Researcher: This site on a site-specific integrase from Mycobacteriales mixes hydrophobic patches with exposed backbone and charges of both signs. How does a minibinder cover the greasy parts without stranding the polar ones?

The target is MVPANAENDIHAAGQFLDHVANHRLAGCFALTLLGLRREEVGGLRWQDIDLETGALRIRQARVDVNGHDTIVTPKTDRSSRDLPLPPRELSMIKTMRAAHLREHLAIGRPLANADLLLSRADGTPLPVREYSREFTAQRTAWT

The starting binder is QKKEKKERRKEIKKKLMENFDEPFEYYWEKYKKIKGKNPDKEEVKKYFKEMYKRRVDNIADIFVA

Computed backbone of the complex, before any changes:
């Protein structure tokens, strides 16, 4: 057991991120651990991340409406956010993008700017509820 | 066991929240670079605090024995 008494908050996050580093959704886990809502991760598109500057733009979410994920856009500037990605999380997202690109190439499809980060290997959206279950499963397996 | 785990989570979260200022100042310096405007530091701090609380919750869950 490693308590957080002598360390800052990134030590525990770093160990978990090492555990999930090879997962096809590793970048999404990193974003959740930074504090993004699962619905925000679910609405994030490749066009919403500037991989050169590390700027991430939260412009939409996917919320469950009667079992179906529905795109919701913020009505006010308060819900529309920009945030800087730390170097480690940015690196994990770049690695994830490369993996998703390989998945798309294997089925003859391009990786499009409008494609969601939170996706299945065939490029279709991964339901946010399944993502939440997967995140919990990875946390359980780590301990 | 559930009661003990719940109390341990509270202790971990308290310790992480005590270190709020340092992560925020780091975030703020990087945030200014990506906006290119004169953002309101207090509004950015309020948003960051909401995100940081969720980060702390997730970290506490990871440390649960």
């Amino acid at each position: 057991m490693v308590p957080a008494n002598a360390e800052n908050d990134i030590h525990a996050a770093g160990q978990f991120l090492d555990h999930v580093a090879n997962h096809r959704l590793a970048g999404c886990f990193a974003l959740t651990l930074l504090g993004l809502r699962r619905e925000e991760v679910g609405g994030l598109r490749w066009q919403d991340i500037d991989l050169e500057t590390g700027a991430l733009r939260i412009r939409q979410a996917r919320v469950d409406v009667n079992g179906h994920d529905t795109i919701v856009t913020p009505k006010t500037d308060r819900s529309s956010r920009d945030l800087p990605l730390p170097p480690r999380e940015l690196s994990m997202i770049k690695t994830m993008r490369a993996a998703h690109l390989r998945e798309h190439l294997a089925i003859g499809r391009p990786l499009a700017n409008a494609d969601l980060l939170l996706s299945r290997a065939d490029g279709t959206p991964l339901p946010v509820r399944e993502y939440s279950r997967e995140f919990t499963a990875q946390r359980t397996a780590w301990t | 066991q559930k009661k003990e785990k719940k109390e341990r989570r509270k202790e971990i979260k308290k310790k992480l929240m005590e270190n709020f200022d340092e992560p925020f100042e780091y975030y703020w310096e990087k945030y200014k670079k990506i906006k290119g405007k004169n953002p309101d530091k207090e509004e950015v701090k309020k948003y960051f605090k909401e995100m940081y609380k969720r980060r702390v919750d997730n970290i506490a869950d990871i440390f649960v024995a």

Modeller: Every structure and binding effect here is computed, not measured. The binder's second helix lies against the target's strand around D82 to P84, while its third runs past target L33 to G35 toward F16, R139 and W142.

Researcher: Would R8E with R54F hurt the binder's grip?

Modeller: Yes, predicted binding weakens greatly. Binder position 8 has no steady contact either way. Phenylalanine 54 still lies against target G35 and R37 but cannot donate arginine's hydrogen bond to the G35 backbone, which may outweigh relieving the repulsion from R37.

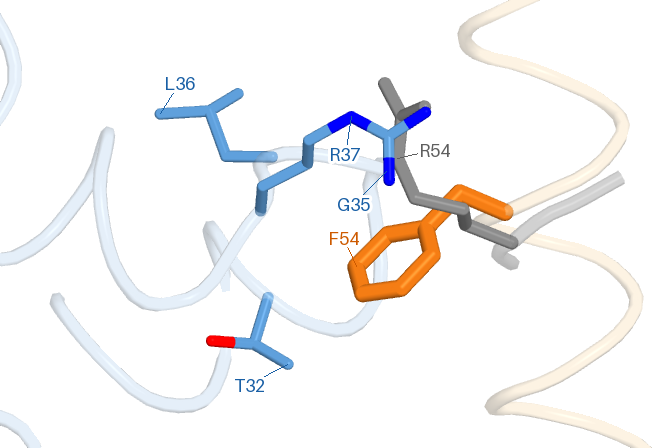
R54F near target G35 and R37, with the old side chain gray, the new one orange and target residues blue. The close-ups each come from a single predicted structure, whose polar contacts are dashed; some don't hold up in repeat predictions, and the text doesn't count them.

Researcher: Any penalty from Y47K, M51D and I59Y?

Modeller: Yes, a predicted penalty. Binder 47 leaves target R81 to hydrogen-bond with the D77 and S80 backbone, 51 trades G35 for a salt bridge with R81, and 59 moves from D9 to A13 and L33. The new polar contacts may not repay the lost packing.

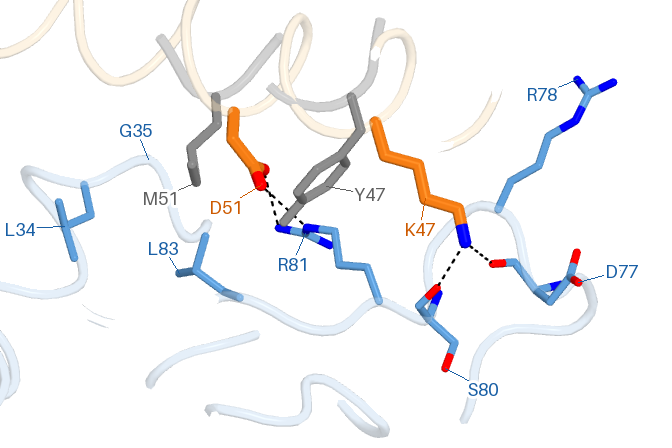
Y47K and M51D with target G35, D77, S80 and R81.

Researcher: Do Y52M and A65V bind more tightly or more loosely than the current lead?

Modeller: Far more loosely, in the model. Methionine loses the tyrosine's packing and hydrogen bond with target D9, while valine, at the previously free tail, only grazes R139. The pose shifts, suggesting that binder Y52 is an anchor.

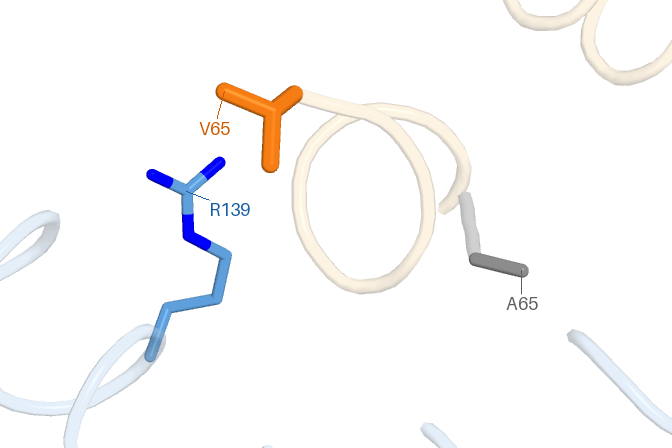
A65V near target R139, with the old binder laid onto the new pose.

Researcher: Would Y26H and I62L weaken the hold?

Modeller: No, it is expected to hold steady. Binder 26 gives up a marginal touch on target P87. Leucine 62 keeps isoleucine's neighbours, target F16, L33, R139 and W142, and adds A13, so either shape seems to fit.

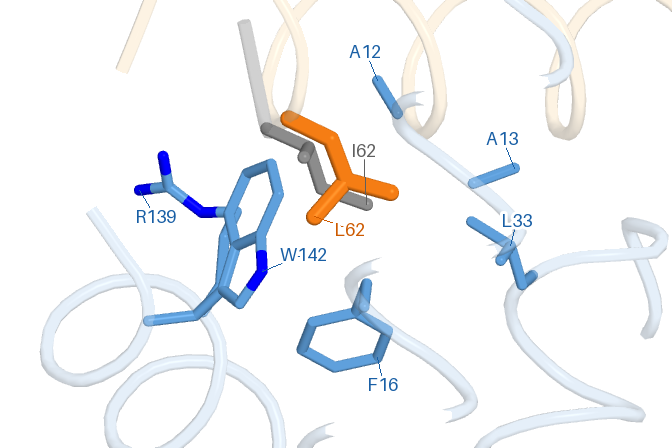
I62L among target A13, F16, L33, R139 and W142.

Researcher: Is there a cost to I34E with A65L?

Modeller: A large one, as modelled. Binder I34 covers target A55, D82, L83 and P84. Glutamate keeps only A55 and puts negative charge beside D82, probably outweighing the tail leucine's new contact with target T143.

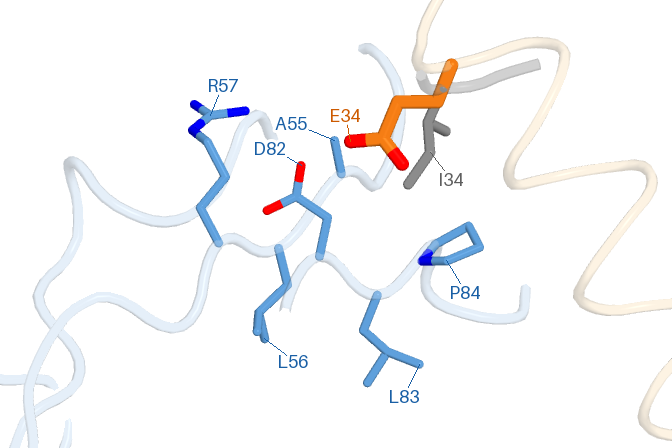
I34E beside target A55, D82, L83 and P84.

Researcher: Tighter or looser with I62L and F63I?

Modeller: Tighter, by prediction, so this becomes the current lead. Binder 62 keeps its hydrophobic pocket, 63 still rests on target A12, and the tail reaches T143. Since I62L was neutral alongside Y26H, F63I may matter more, though the contacts hardly explain why.

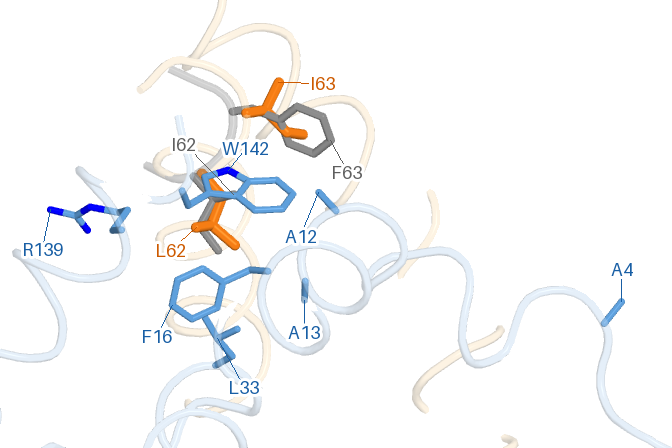
I62L and F63I with target A12, F16, L33 and W142.

Researcher: Would K30A and Y47H hurt the grip?

Modeller: No, the predicted grip improves, and both carry forward. The smaller side chains keep the same partners, target P84 for binder 30 and R81 for 47. Dropping a lysine near an arginine-rich surface might help, but this step cannot apportion credit.

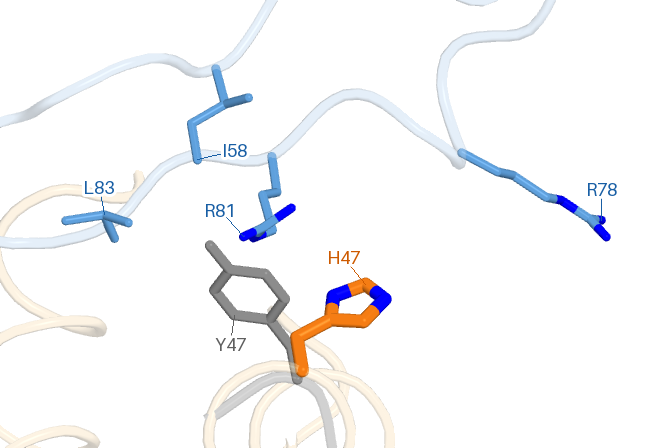
Y47H beside target R78 and R81.

Researcher: Any penalty from I12V and Y31I?

Modeller: Yes, the model predicts one. Valine 12 turns a light touch on target D9 into packing, but binder 31 moves from P84 to D82, and binder I34 loses L83. An aromatic ring probably suits proline better.

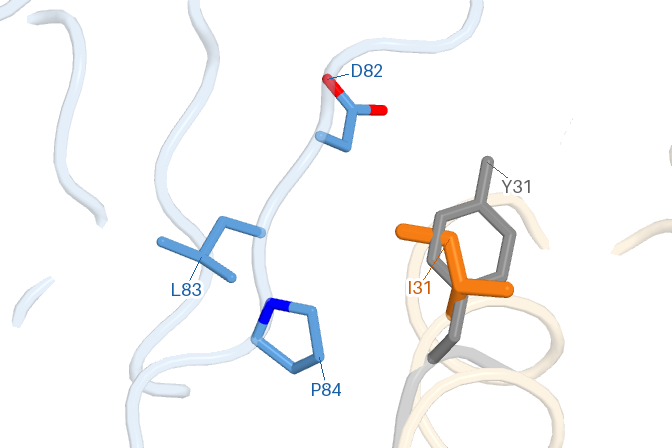
Y31I beside target D82, L83 and P84.

Researcher: Which way do K15T, K35N and R54Y move binding?

Modeller: Toward a looser predicted fit. Binder 15 leaves target N5, and 35 loses its salt bridge to D82. Tyrosine 54 hydrogen-bonds to target R37 but, like phenylalanine, misses the G35 backbone. Any of these losses could contribute.

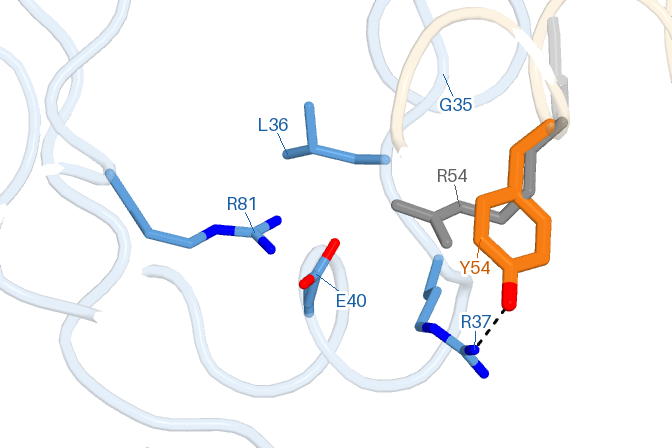
R54Y near target G35, R37 and R81.

Researcher: Would E18G and H47Q weaken binding?

Modeller: No, it should hold steady in the model. Binder 18 stays off the target, and glutamine lies against target R81 as histidine does, so a ring seems optional there.

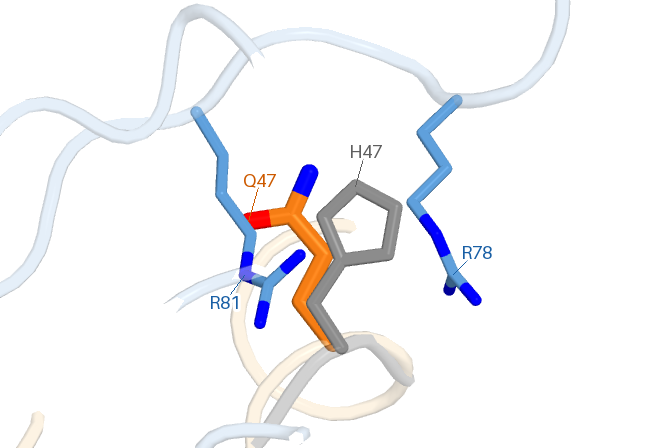
H47Q beside target R78 and R81.

Researcher: Do K15F and N58Q carry a cost?

Modeller: None is predicted, and no bonus either. Phenylalanine 15 extends from target N5 to V2 and P3. Glutamine 58 adds packing on T32 and F135 but loses the T32 backbone hydrogen bond, perhaps an even trade.

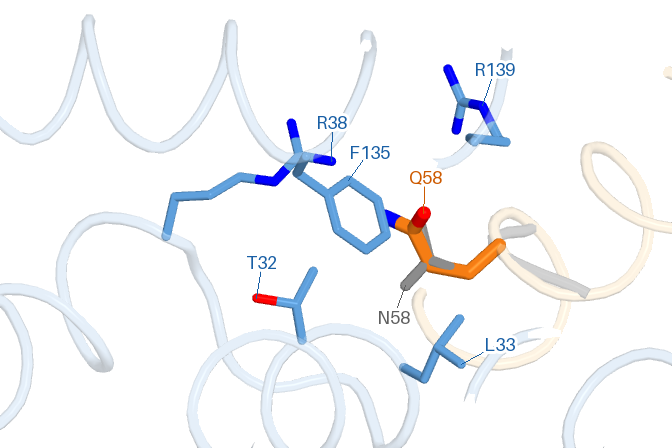
N58Q among target T32, L33 and F135.

Researcher: Tighter or looser with L16F and I34V?

Modeller: Looser, as computed. Binder 16 goes from grazing target D9 to resting on I10. Valine 34 keeps A55 and P84 but loses D82 and L83, suggesting that it is too short.

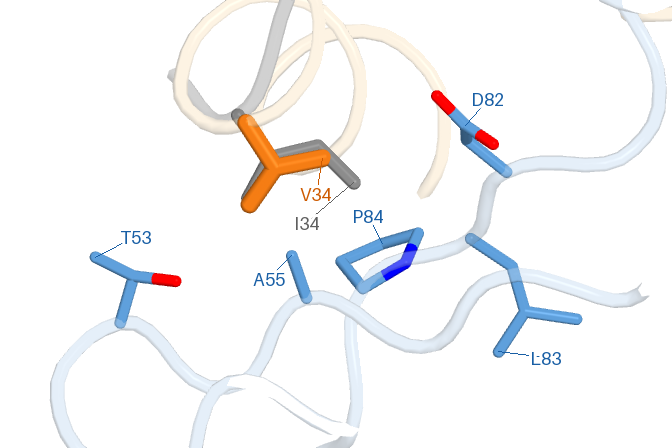
I34V beside target A55, D82, L83 and P84.

Researcher: Would Y27F and L62I hurt the hold?

Modeller: No, predicted binding is about unchanged. Phenylalanine 27 covers target L83 and P84 without the hydroxyl, and isoleucine 62 gives up only A13, again suggesting that the pocket accepts either isomer.

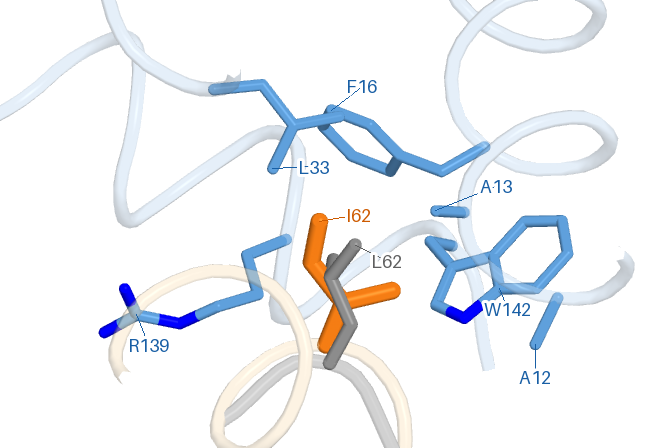
L62I among target A13, F16, L33, R139 and W142.

Researcher: Any penalty from I12R, M51L and I59H?

Modeller: Yes, a modelled penalty. Arginine 12 gains a salt bridge to target D9, leucine 51 spreads from G35 to L34 and L36, and histidine 59 settles on A13, which isoleucine only brushed. These added contacts do not explain the decline.

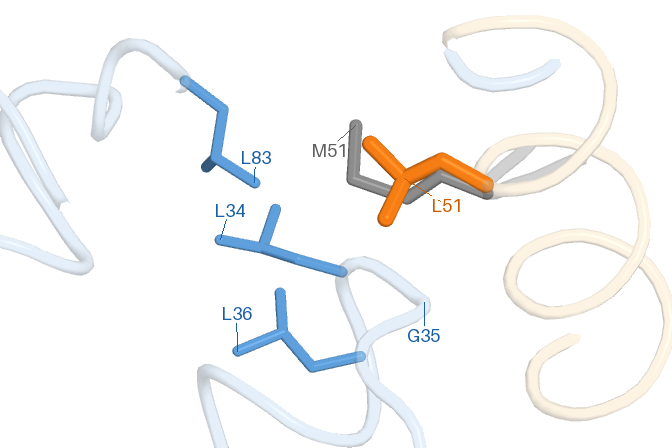
M51L beside target L34, G35 and L36.

Researcher: Do A30V and I34L tighten or loosen binding?

Modeller: They are predicted to loosen it. Valine 30 stays on target P84, but leucine 34 loses D82, and binder Y31 comes off P84. This patch may be sensitive to shape as well as hydrophobicity.

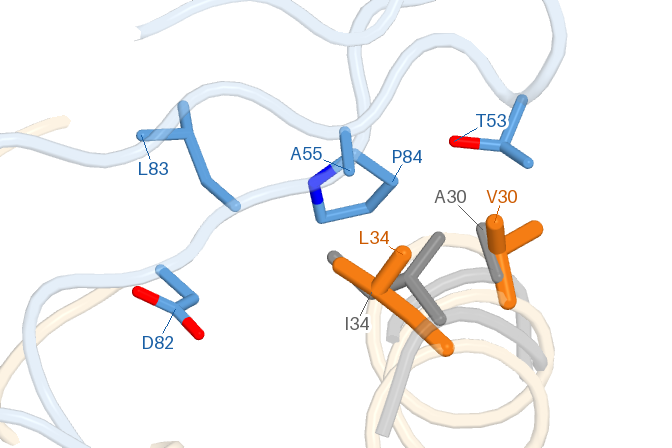
I34L and A30V against target A55, D82, L83 and P84.

Researcher: Would E22K and D61E damage the grip?

Modeller: No, it is expected to stay level. Binder 22 makes no steady contact either way. Glutamate 61 still touches target R139 but loses aspartate's salt bridge, which apparently contributes little.

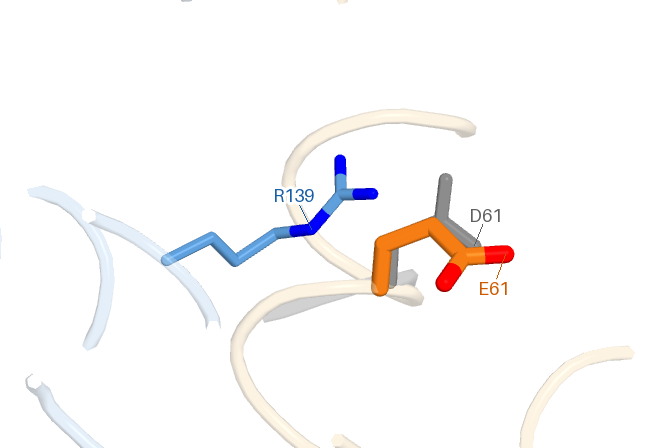
D61E beside target R139.

Researcher: Is there a price for K15R, R55Y and A65Q?

Modeller: None; the prediction is a bonus, and all three join the current lead. Arginine 15 keeps target N5 and adds a salt bridge to D9. Tyrosine 55 stays against L34, though without arginine's backbone hydrogen bond, and glutamine 65 goes from grazing R139 to bonding with its backbone. Securing both ends of the site may explain the gain.

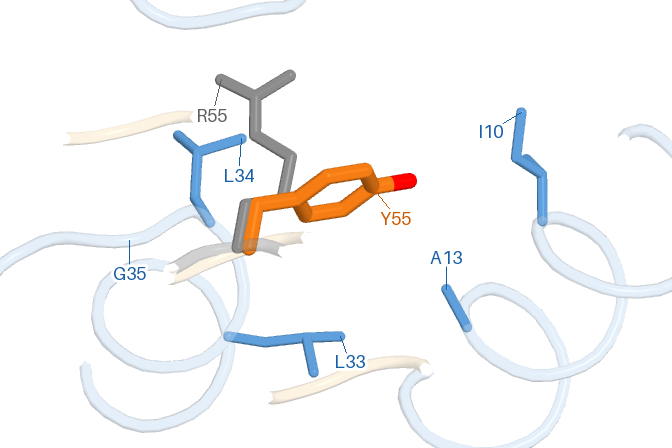
R55Y near target L33, L34 and G35.

Researcher: Tighter or looser with Y27H and D61G?

Modeller: Neither, by prediction. Histidine 27 keeps target P84 but loses L83, and glycine 61 abandons R139. That salt bridge again looks dispensable, though new contacts from binder Y31 to target S79 and S80 may compensate.

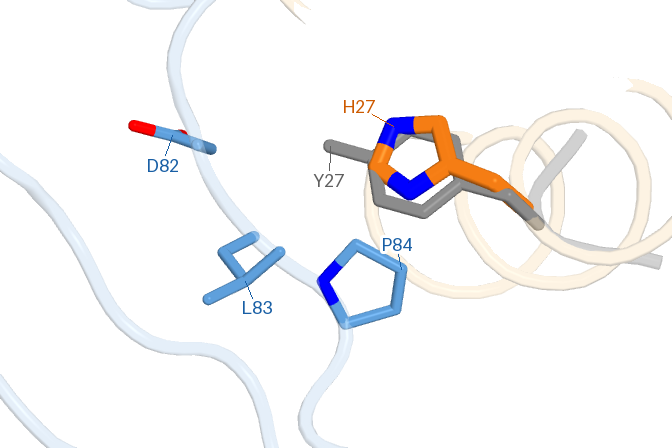
Y27H beside target D82, L83 and P84.

Researcher: Would Y27L, I34R and D61E hurt binding?

Modeller: Yes, it weakens in the model. Leucine 27 loses target L83, and glutamate 61 loses the R139 bridge. Arginine 34 gives up all of isoleucine's packing for a salt bridge to D82, while binder K35 loses its own. Uncovering the hydrophobic patch is the likely cost.

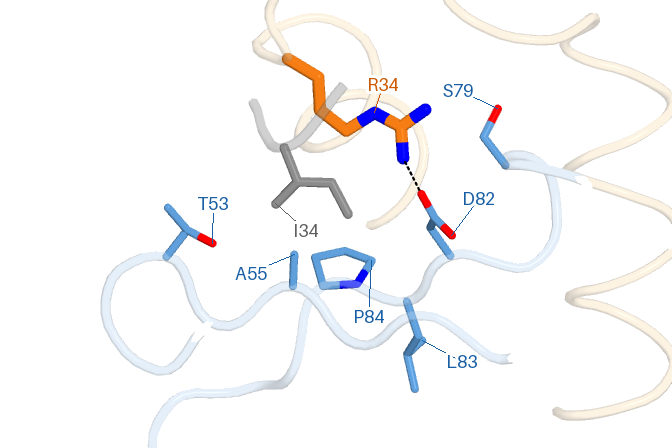
I34R beside target A55, D82, L83 and P84.

Researcher: Which design comes out best overall?

Modeller: The one carrying K15R, K30A, Y47H, R55Y, I62L, F63I and A65Q. It is predicted to bind far better than the start, with a confidently modelled interface.

Its sequence is QKKEKKERRKEIKKRLMENFDEPFEYYWEAYKKIKGKNPDKEEVKKHFKEMYKRYVDNIADLIVQ

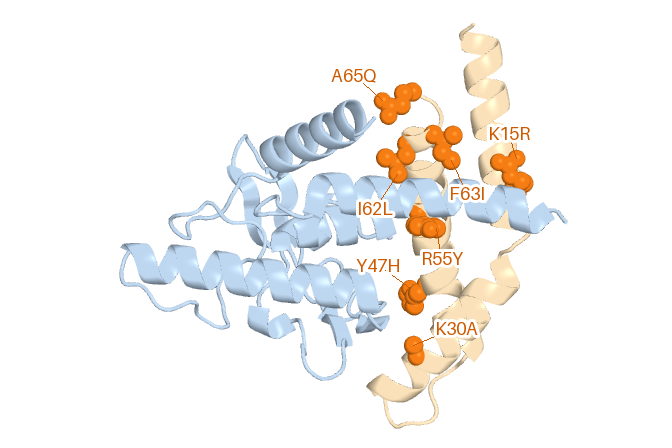
The final complex, target pale blue and binder pale orange, with side chains that differ from the start as orange spheres.

Researcher: What does this target want from a binder?

Modeller: The predictions favor two hydrophobic anchors: isoleucine at binder 34, flanked by rings at 27 and 31, over target L83 and P84, and leucine or isoleucine at 62 against target F16, L33 and W142. Between them, they favor binder Y52 hydrogen-bonding to target D9, R54 to the G35 backbone, and K35 pairing with D82. Binder R15, A30, H47, Y55, I63 and Q65 belong to favorable combinations, while 61 appears tolerant.

Swaps mostly come in groups, so individual blame is an inference. Still, the predictions argue against charging or reshaping binder 34, putting aromatics at 54 or 59, removing the tyrosine at 52, and trading established packing for a new salt bridge.